Interviewer: The starting design is a nanobody against a DDE-type integrase/transposase/recombinase from Paenibacillus.

The target sequence: MDQKFKVNEPNKVWVADITYIRCTERRLYLASIMDLCTREIVGWRLGERMTTELVLGALDDAYAAKKPKRKVLHHSDRGSQYASDEYRKRLKTLR

The starting nanobody: QVQLQESGGGLVQAGGSLRLSCAASGNVFKNAIMGWYRQAPGKEREFVAAINSRQNAKYADSVKGRFTISRDNAKNTVYLQMNSLKPEDTAVYYCASLTKGYWGQGTQVTVSS

Co-folded model of the target and the binder:
């Protein structure tokens, strides 16, 4: 998205992210899917490791919650979890 | 300034119930994943429960079936209903806005045998 772009419909564009949550002695990561129109977190998972399973869980969570009727455009950073074959295959299945 | 304020802690007998509340400012609460963590003396702070803005909740295995997280989006308030309390539930309970990175000051829950 190199140009300013506004999304005016829910479930058209979803943004995936992994956030580190500071806990005292334990690492905790939040994988999340955000609807760019509503800014709601529509799918999410908590885990102690940044794994492909964590991000797949968040993705599956979002589709179970929203069951979109049309294709959803997915954005993510270049994290290795999002570049994995498992993640890409799951996106093709869910679309 | 206080962004998250817990209340409802106290002393309760094993088998009893308590309901915790956490009042949040709107900017801390809106669209955030809200959660509860707890810390017993000499232990690490541990996850208890979290809930997104659409009422989808997740729980630690140790509290499933006994604790229920809920939220009132109109009141910017998150709740933790704690039933069938055990002495091992004794801890300071912290409210958090996990996506925004804010933590409350905590409320003490003590469960006697």
């Amino acid at each position: 998205m190199d140009q300013k772009f506004k999304v005016n419909e829910p479930n058209k564009v979803w943004v995936a992210d992994i956030t580190y949550i500071r806990c005292t002695e334990r690492r905790l990561y939040l994988a999340s899917i955000m609807d760019l129109c509503t800014r709601e977190i529509v799918g999410w998972r908590l885990g102690e490791r940044m794994t492909t399973e964590l991000v797949l869980g968040a993705l599956d969570d979002a589709y179970a919650a929203k069951k979109p009727k049309r294709k959803v455009l997915h954005h993510s950073d270049r994290g290795s979890q999002y570049a994995s074959d498992e993640y890409r295959k799951r996106l093709k299945t869910l679309r | 300034q206080v962004q998250l304020q817990e209340s409802g802690g106290g002393l309760v007998q094993a088998g009893g119930s308590l309901r915790l509340s956490c009042a949040a400012s709107g900017n801390v609460f809106k669209n955030a994943i809200m959660g509860w963590y707890r810390q017993a003396p000499g232990k690490e702070r541990e996850f208890v429960a979290a809930i997104n803005s659409r009422q989808n909740a997740k729980y630690a295995d140790s509290v499933k079936g006994r604790f229920t997280i809920s939220r009132d989006n109109a009141k910017n308030t998150v709740y933790l209903q704690m039933n069938s309390l055990k002495p091992e539930d004794t801890a300071v309970y912290y409210c958090a806005s996990l996506t925004k990175g804010y933590w409350g000051q905590g409320t003490q829950v003590t469960v006697s045998s």

How does it sit?

Designer: Every structure and outcome here is predicted, and nothing is measured. Numbering is sequential along each chain, not by an antibody scheme.

In CDR1, binder I33 rests against target L30, I41 and W44, and binder N31 against target R39 and E40. CDR2 gathers A50, N52, N56 and K58 around target W44, while CDR3's L98 meets target I21. Framework residues Y37 and F47 cover target C23, L28 and L46.

Interviewer: How does I33→W alter the interaction?

Designer: The predicted interaction is greatly diminished, so the starting design remains the parent. Isoleucine fits against target L30, I41 and W44, whereas tryptophan yields no reliable pose. Its double ring is probably too bulky.

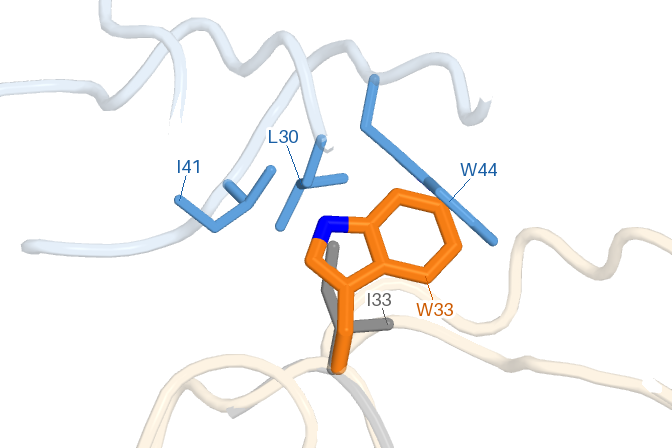
I33→W laid onto the parent's pose, with the old side chain gray, the new one orange, and target L30, I41 and W44 blue. These views use one predicted model apiece and draw its polar contacts as dashes; a bond that most other predictions lack is treated as absent in the text.

Interviewer: How would you characterise K58→Q?

Designer: Unfavourable: predicted binding suffers, and lysine stays. Glutamine still lies against target W44, hydrogen-bonds to its backbone and removes a positive charge near target R45. But the salt bridge to target D61 goes, which apparently costs more.

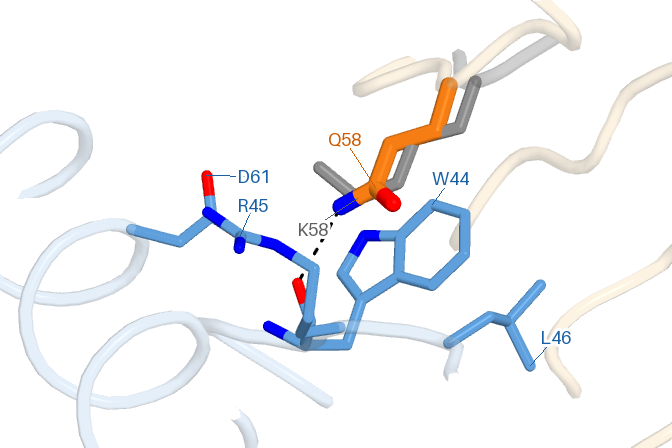
K58→Q beside target W44, R45, L46 and D61.

Interviewer: What happens to affinity with N52→S?

Designer: Predicted affinity rises, and this variant becomes the parent. Serine gives up a hydrogen bond to the backbone of target I41 but stays against target W44, and binder R54 gains contact with target V42. A smaller side chain may let the loop settle better.

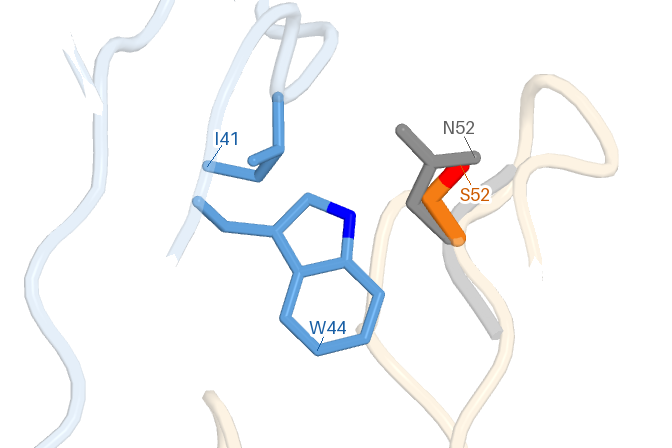
N52→S with target I41 and W44.

Interviewer: Is N31→G/N56→D/G101→Q a better or worse binder than the parent?

Designer: It is predicted to bind better, and all three replacements carry forward. In CDR3, where glycine had no stable contact, Q101 hydrogen-bonds to target R22 and the backbone of target Y20. D56 keeps the hydrogen bond to target W44, and position 31 only grazes the target before and after. Nearby contacts shift too, with binder E44 losing its salt bridge to target R26. The new bonds are suggestive, but no single replacement can take the credit.

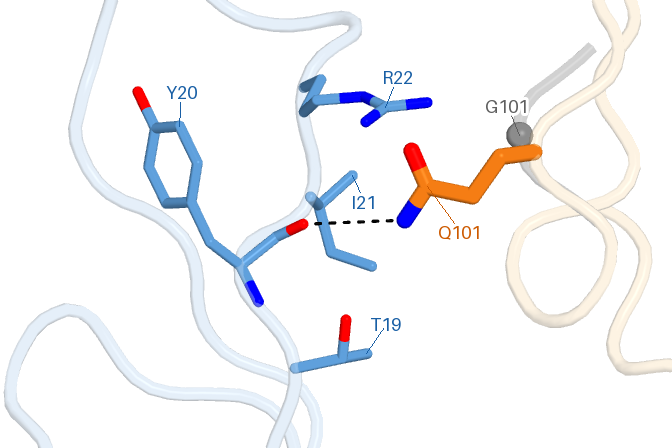
G101→Q alongside target T19, Y20, I21 and R22.

Interviewer: Is R54→G an improvement or a regression?

Designer: A predicted regression, so arginine stays. It leans on target E40, which glycine hardly reaches. That contact seems worth having despite the like charge of target K66 nearby, though glycine may also loosen CDR2.

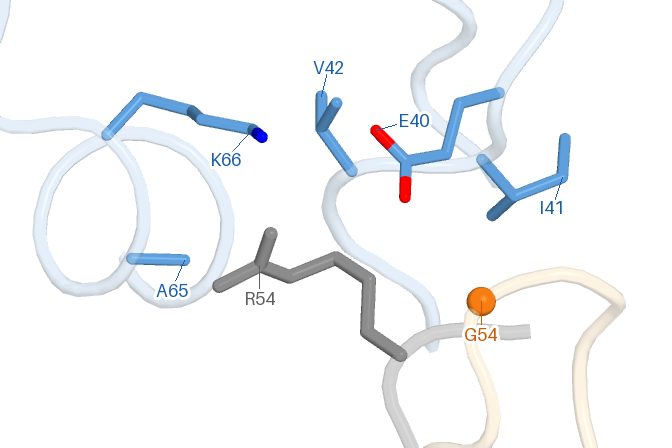
R54→G near target E40, V42, A65 and K66.

Interviewer: Gain, loss or no change from Q101→N?

Designer: A loss in predicted binding, and glutamine is retained. Asparagine has the same amide but is one carbon shorter, and the bonds to target Y20 and R22 disappear, suggesting that reach matters. Binder L98 also loses touch with target I21.

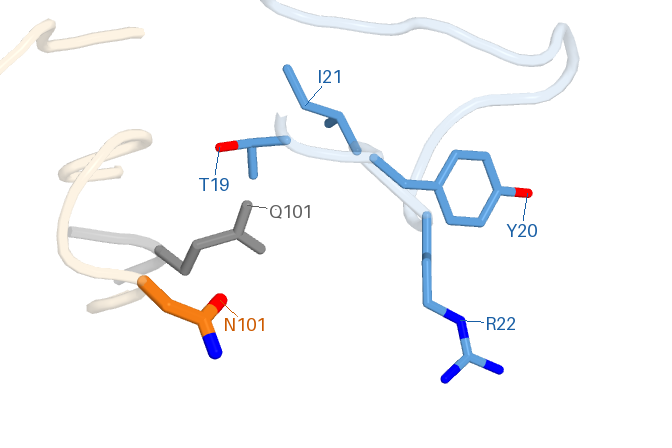
Q101→N alongside target T19, Y20, I21 and R22.

Interviewer: What does I51→L do to the interaction?

Designer: The modelled interaction is diminished, and the parent stands. Both side chains merely brush target W44 from CDR2, so the contacts don't explain the result.

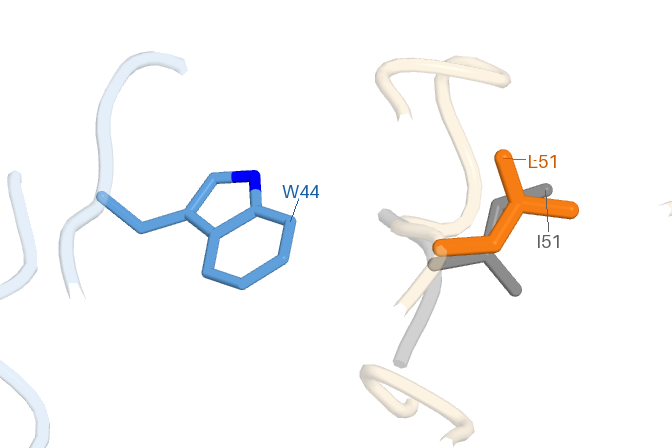
I51→L near target W44.

Interviewer: What is the effect of I33→F?

Designer: Strongly unfavourable: predicted binding suffers badly, so isoleucine stays. Its packing against target L30, I41 and W44 gives way to an uncertain pose. Phenylalanine is hydrophobic too, which points to size or shape as the problem.

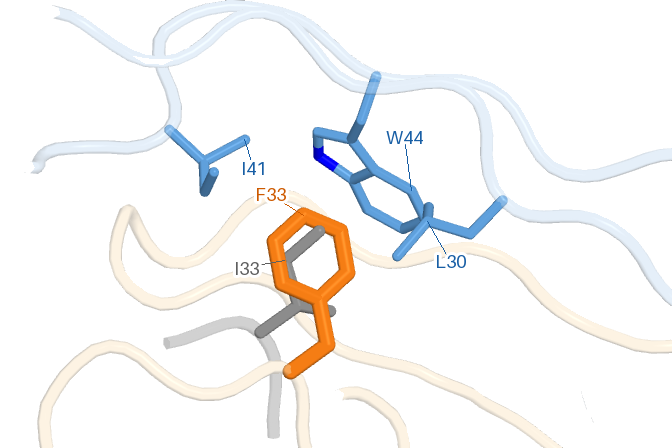
I33→F with target L30, I41 and W44.

Interviewer: What happens to affinity when I33→W goes into the current parent?

Designer: Predicted affinity falls sharply, and the variant is dropped. Again no dependable pose replaces the fit against target L30, I41 and W44. The intervening replacements don't appear to have made room.

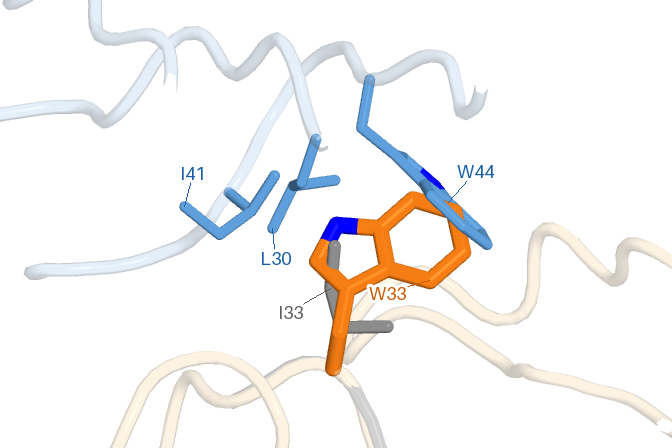
I33→W laid onto the parent's pose, with target L30, I41 and W44.

Interviewer: Does I51→Q bind better or worse than the parent?

Designer: Worse, by prediction, so I51 remains. Glutamine skims target W44 as isoleucine did, and binder R54 even gains packing and a hydrogen bond with target V42. The contacts don't account for the decline; perhaps isoleucine supports the loop from within.

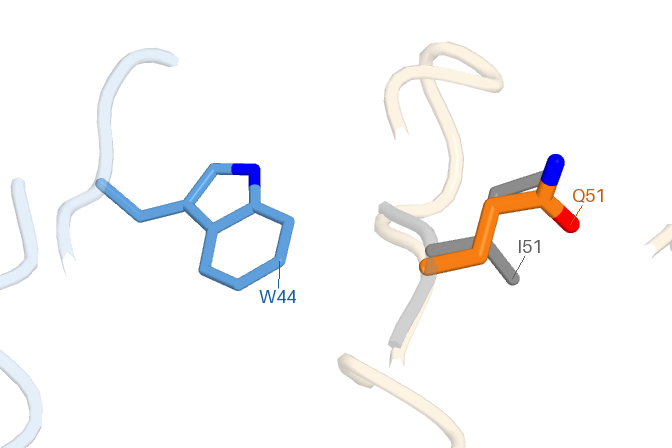
I51→Q near target W44.

Interviewer: Improvement or regression with S52→G?

Designer: A regression in computed binding, and serine stays. Glycine loses most of the contact with target W44, and binder Y37 leaves target C23, although binder D56 now rests on that tryptophan. Since serine beats both asparagine and glycine, a small side chain seems to fit best.

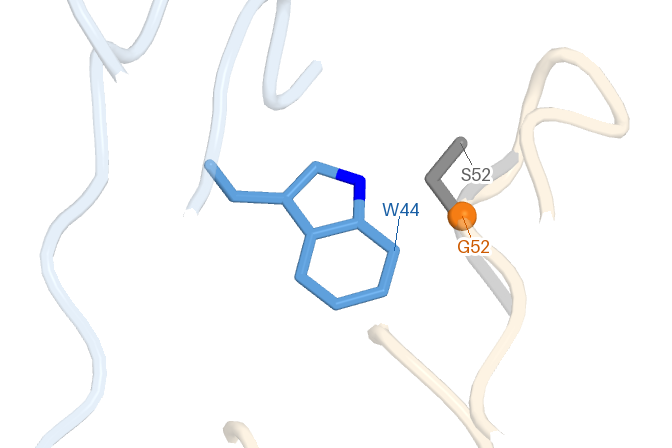
S52→G beside target W44.

Interviewer: Does A32→Y bring a gain, a loss or no change?

Designer: A predicted gain, making this the parent. Alanine had no lasting contact, while tyrosine reaches from CDR1 to target M34, and aromatic rings generally pair well with methionine. Binder G31 also gains a backbone-to-backbone hydrogen bond with target I41.

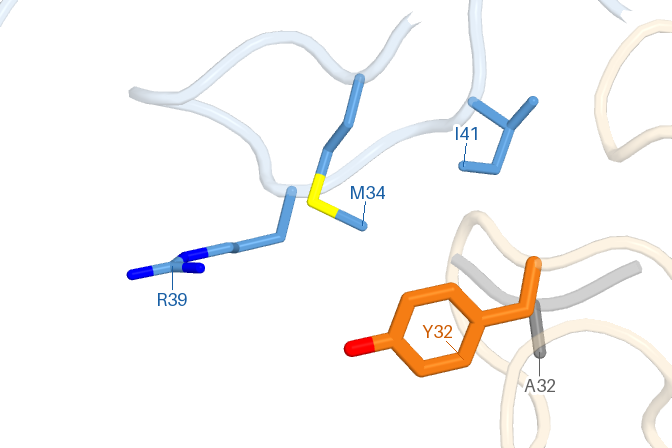
A32→Y with target M34, R39 and I41.

Interviewer: How does Y32→E/I33→F/Q101→R alter the interaction?

Designer: The predicted interaction is greatly diminished, and none is kept. In the parent, Y32 meets target M34, I33 meets target I41 and W44, and Q101 meets target T19 and Y20. The variant cannot be placed with confidence. I33→F was damaging alone and may suffice, so the other two can't be judged.

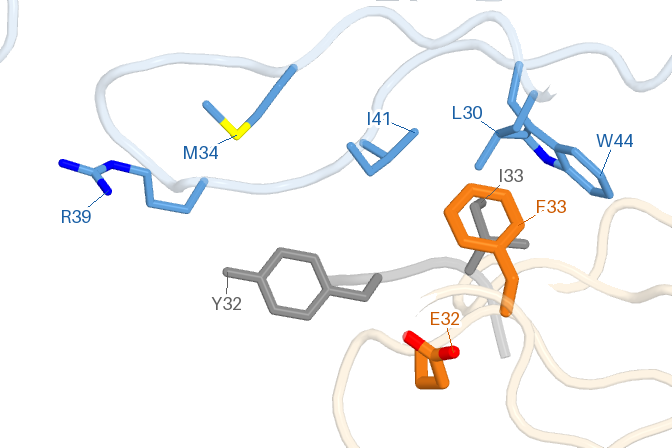
Y32→E/I33→F with target L30, M34, R39, I41 and W44.

Interviewer: How would you describe the effect of G31→I?

Designer: Very unfavourable: predicted binding drops steeply, and glycine stays. Isoleucine touches target R39, but the backbone bond to target I41 is lost. Target E40 also trades a hydrogen bond from binder S53 for a salt bridge with binder R54. A branched side chain may keep the CDR1 backbone from approaching closely.

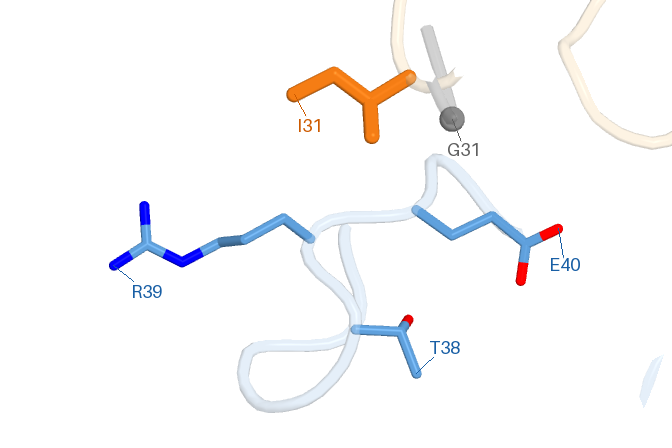
G31→I beside target T38, R39 and E40.

Interviewer: Where does affinity go with L98→Y?

Designer: Computed affinity rises, and the variant becomes the parent. Leucine contacted target I21 and L46; tyrosine spans target I21 and C23, while binder Y37 lets go of target I21. The binder's framework R45 gains hydrogen bonds to the backbone of target C23 and E25. The ring may seat this target loop better against the framework.

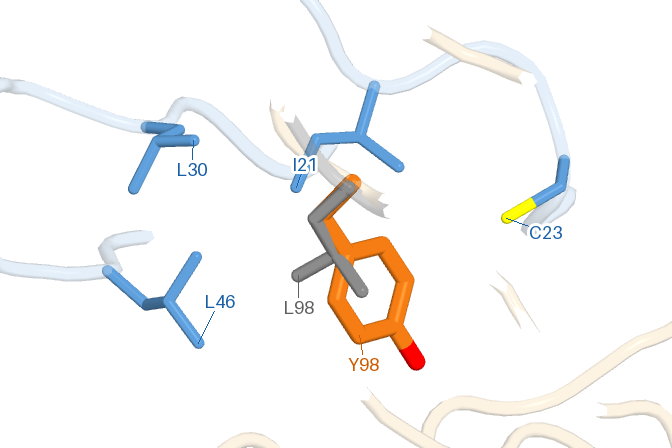
L98→Y with target I21, C23, L30 and L46.

Interviewer: Is the binder better or worse after T99→V?

Designer: It is predicted to bind far worse, so threonine stays in CDR3. Its faint contacts with target L30 and I41 vanish, as does binder R45's bond to target C23. Such light contacts hardly explain so large a drop. Valine swaps a hydroxyl for a methyl, so that hydroxyl may help shape the loop.

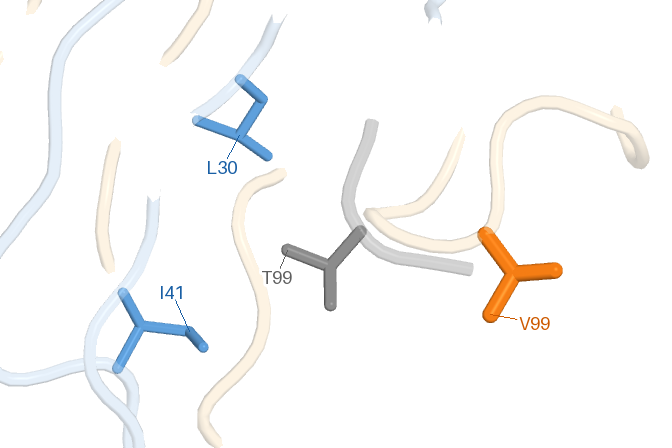
T99→V near target L30 and I41.

Interviewer: Which design is best overall?

Designer: The one carrying N31→G/A32→Y/N52→S/N56→D/L98→Y/G101→Q. It is predicted to bind far better than the start, with a confidently modelled interface.

Its sequence: QVQLQESGGGLVQAGGSLRLSCAASGNVFKGYIMGWYRQAPGKEREFVAAISSRQDAKYADSVKGRFTISRDNAKNTVYLQMNSLKPEDTAVYYCASYTKQYWGQGTQVTVSS

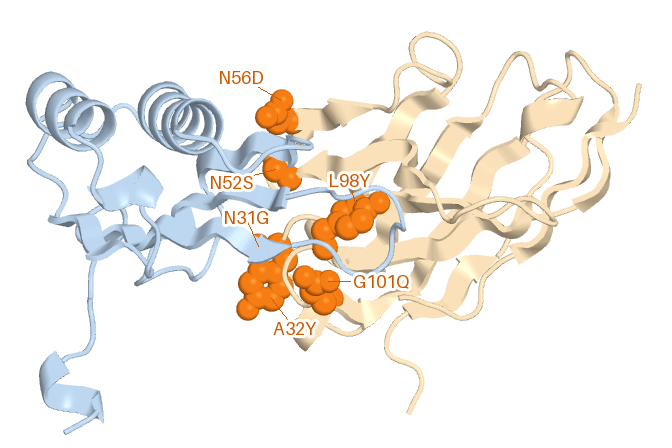
The final complex, with the target pale blue, the binder pale orange and side chains that differ from the start as orange spheres.

Interviewer: What does this target want from a binder?

Designer: The predictions favour a close fit around target L30, I41 and W44. In CDR1, that means isoleucine at 33, tyrosine at 32 to reach target M34, and glycine at 31 for backbone pairing. In CDR2, they favour a small serine at 52, isoleucine at 51, and long, basic side chains at 54 and 58, although neither retains its starting salt bridge in the final model. Along target Y20 to E25, they favour tyrosine at binder position 98 and glutamine's reach at 101, backed by framework contacts.

They disfavour aromatic bulk at binder position 33, isoleucine at 31, glycine at 52 or 54, and a shorter amide at 101. Even conservative replacements of binder I51 and T99 carry a predicted cost, however little those residues touch the target.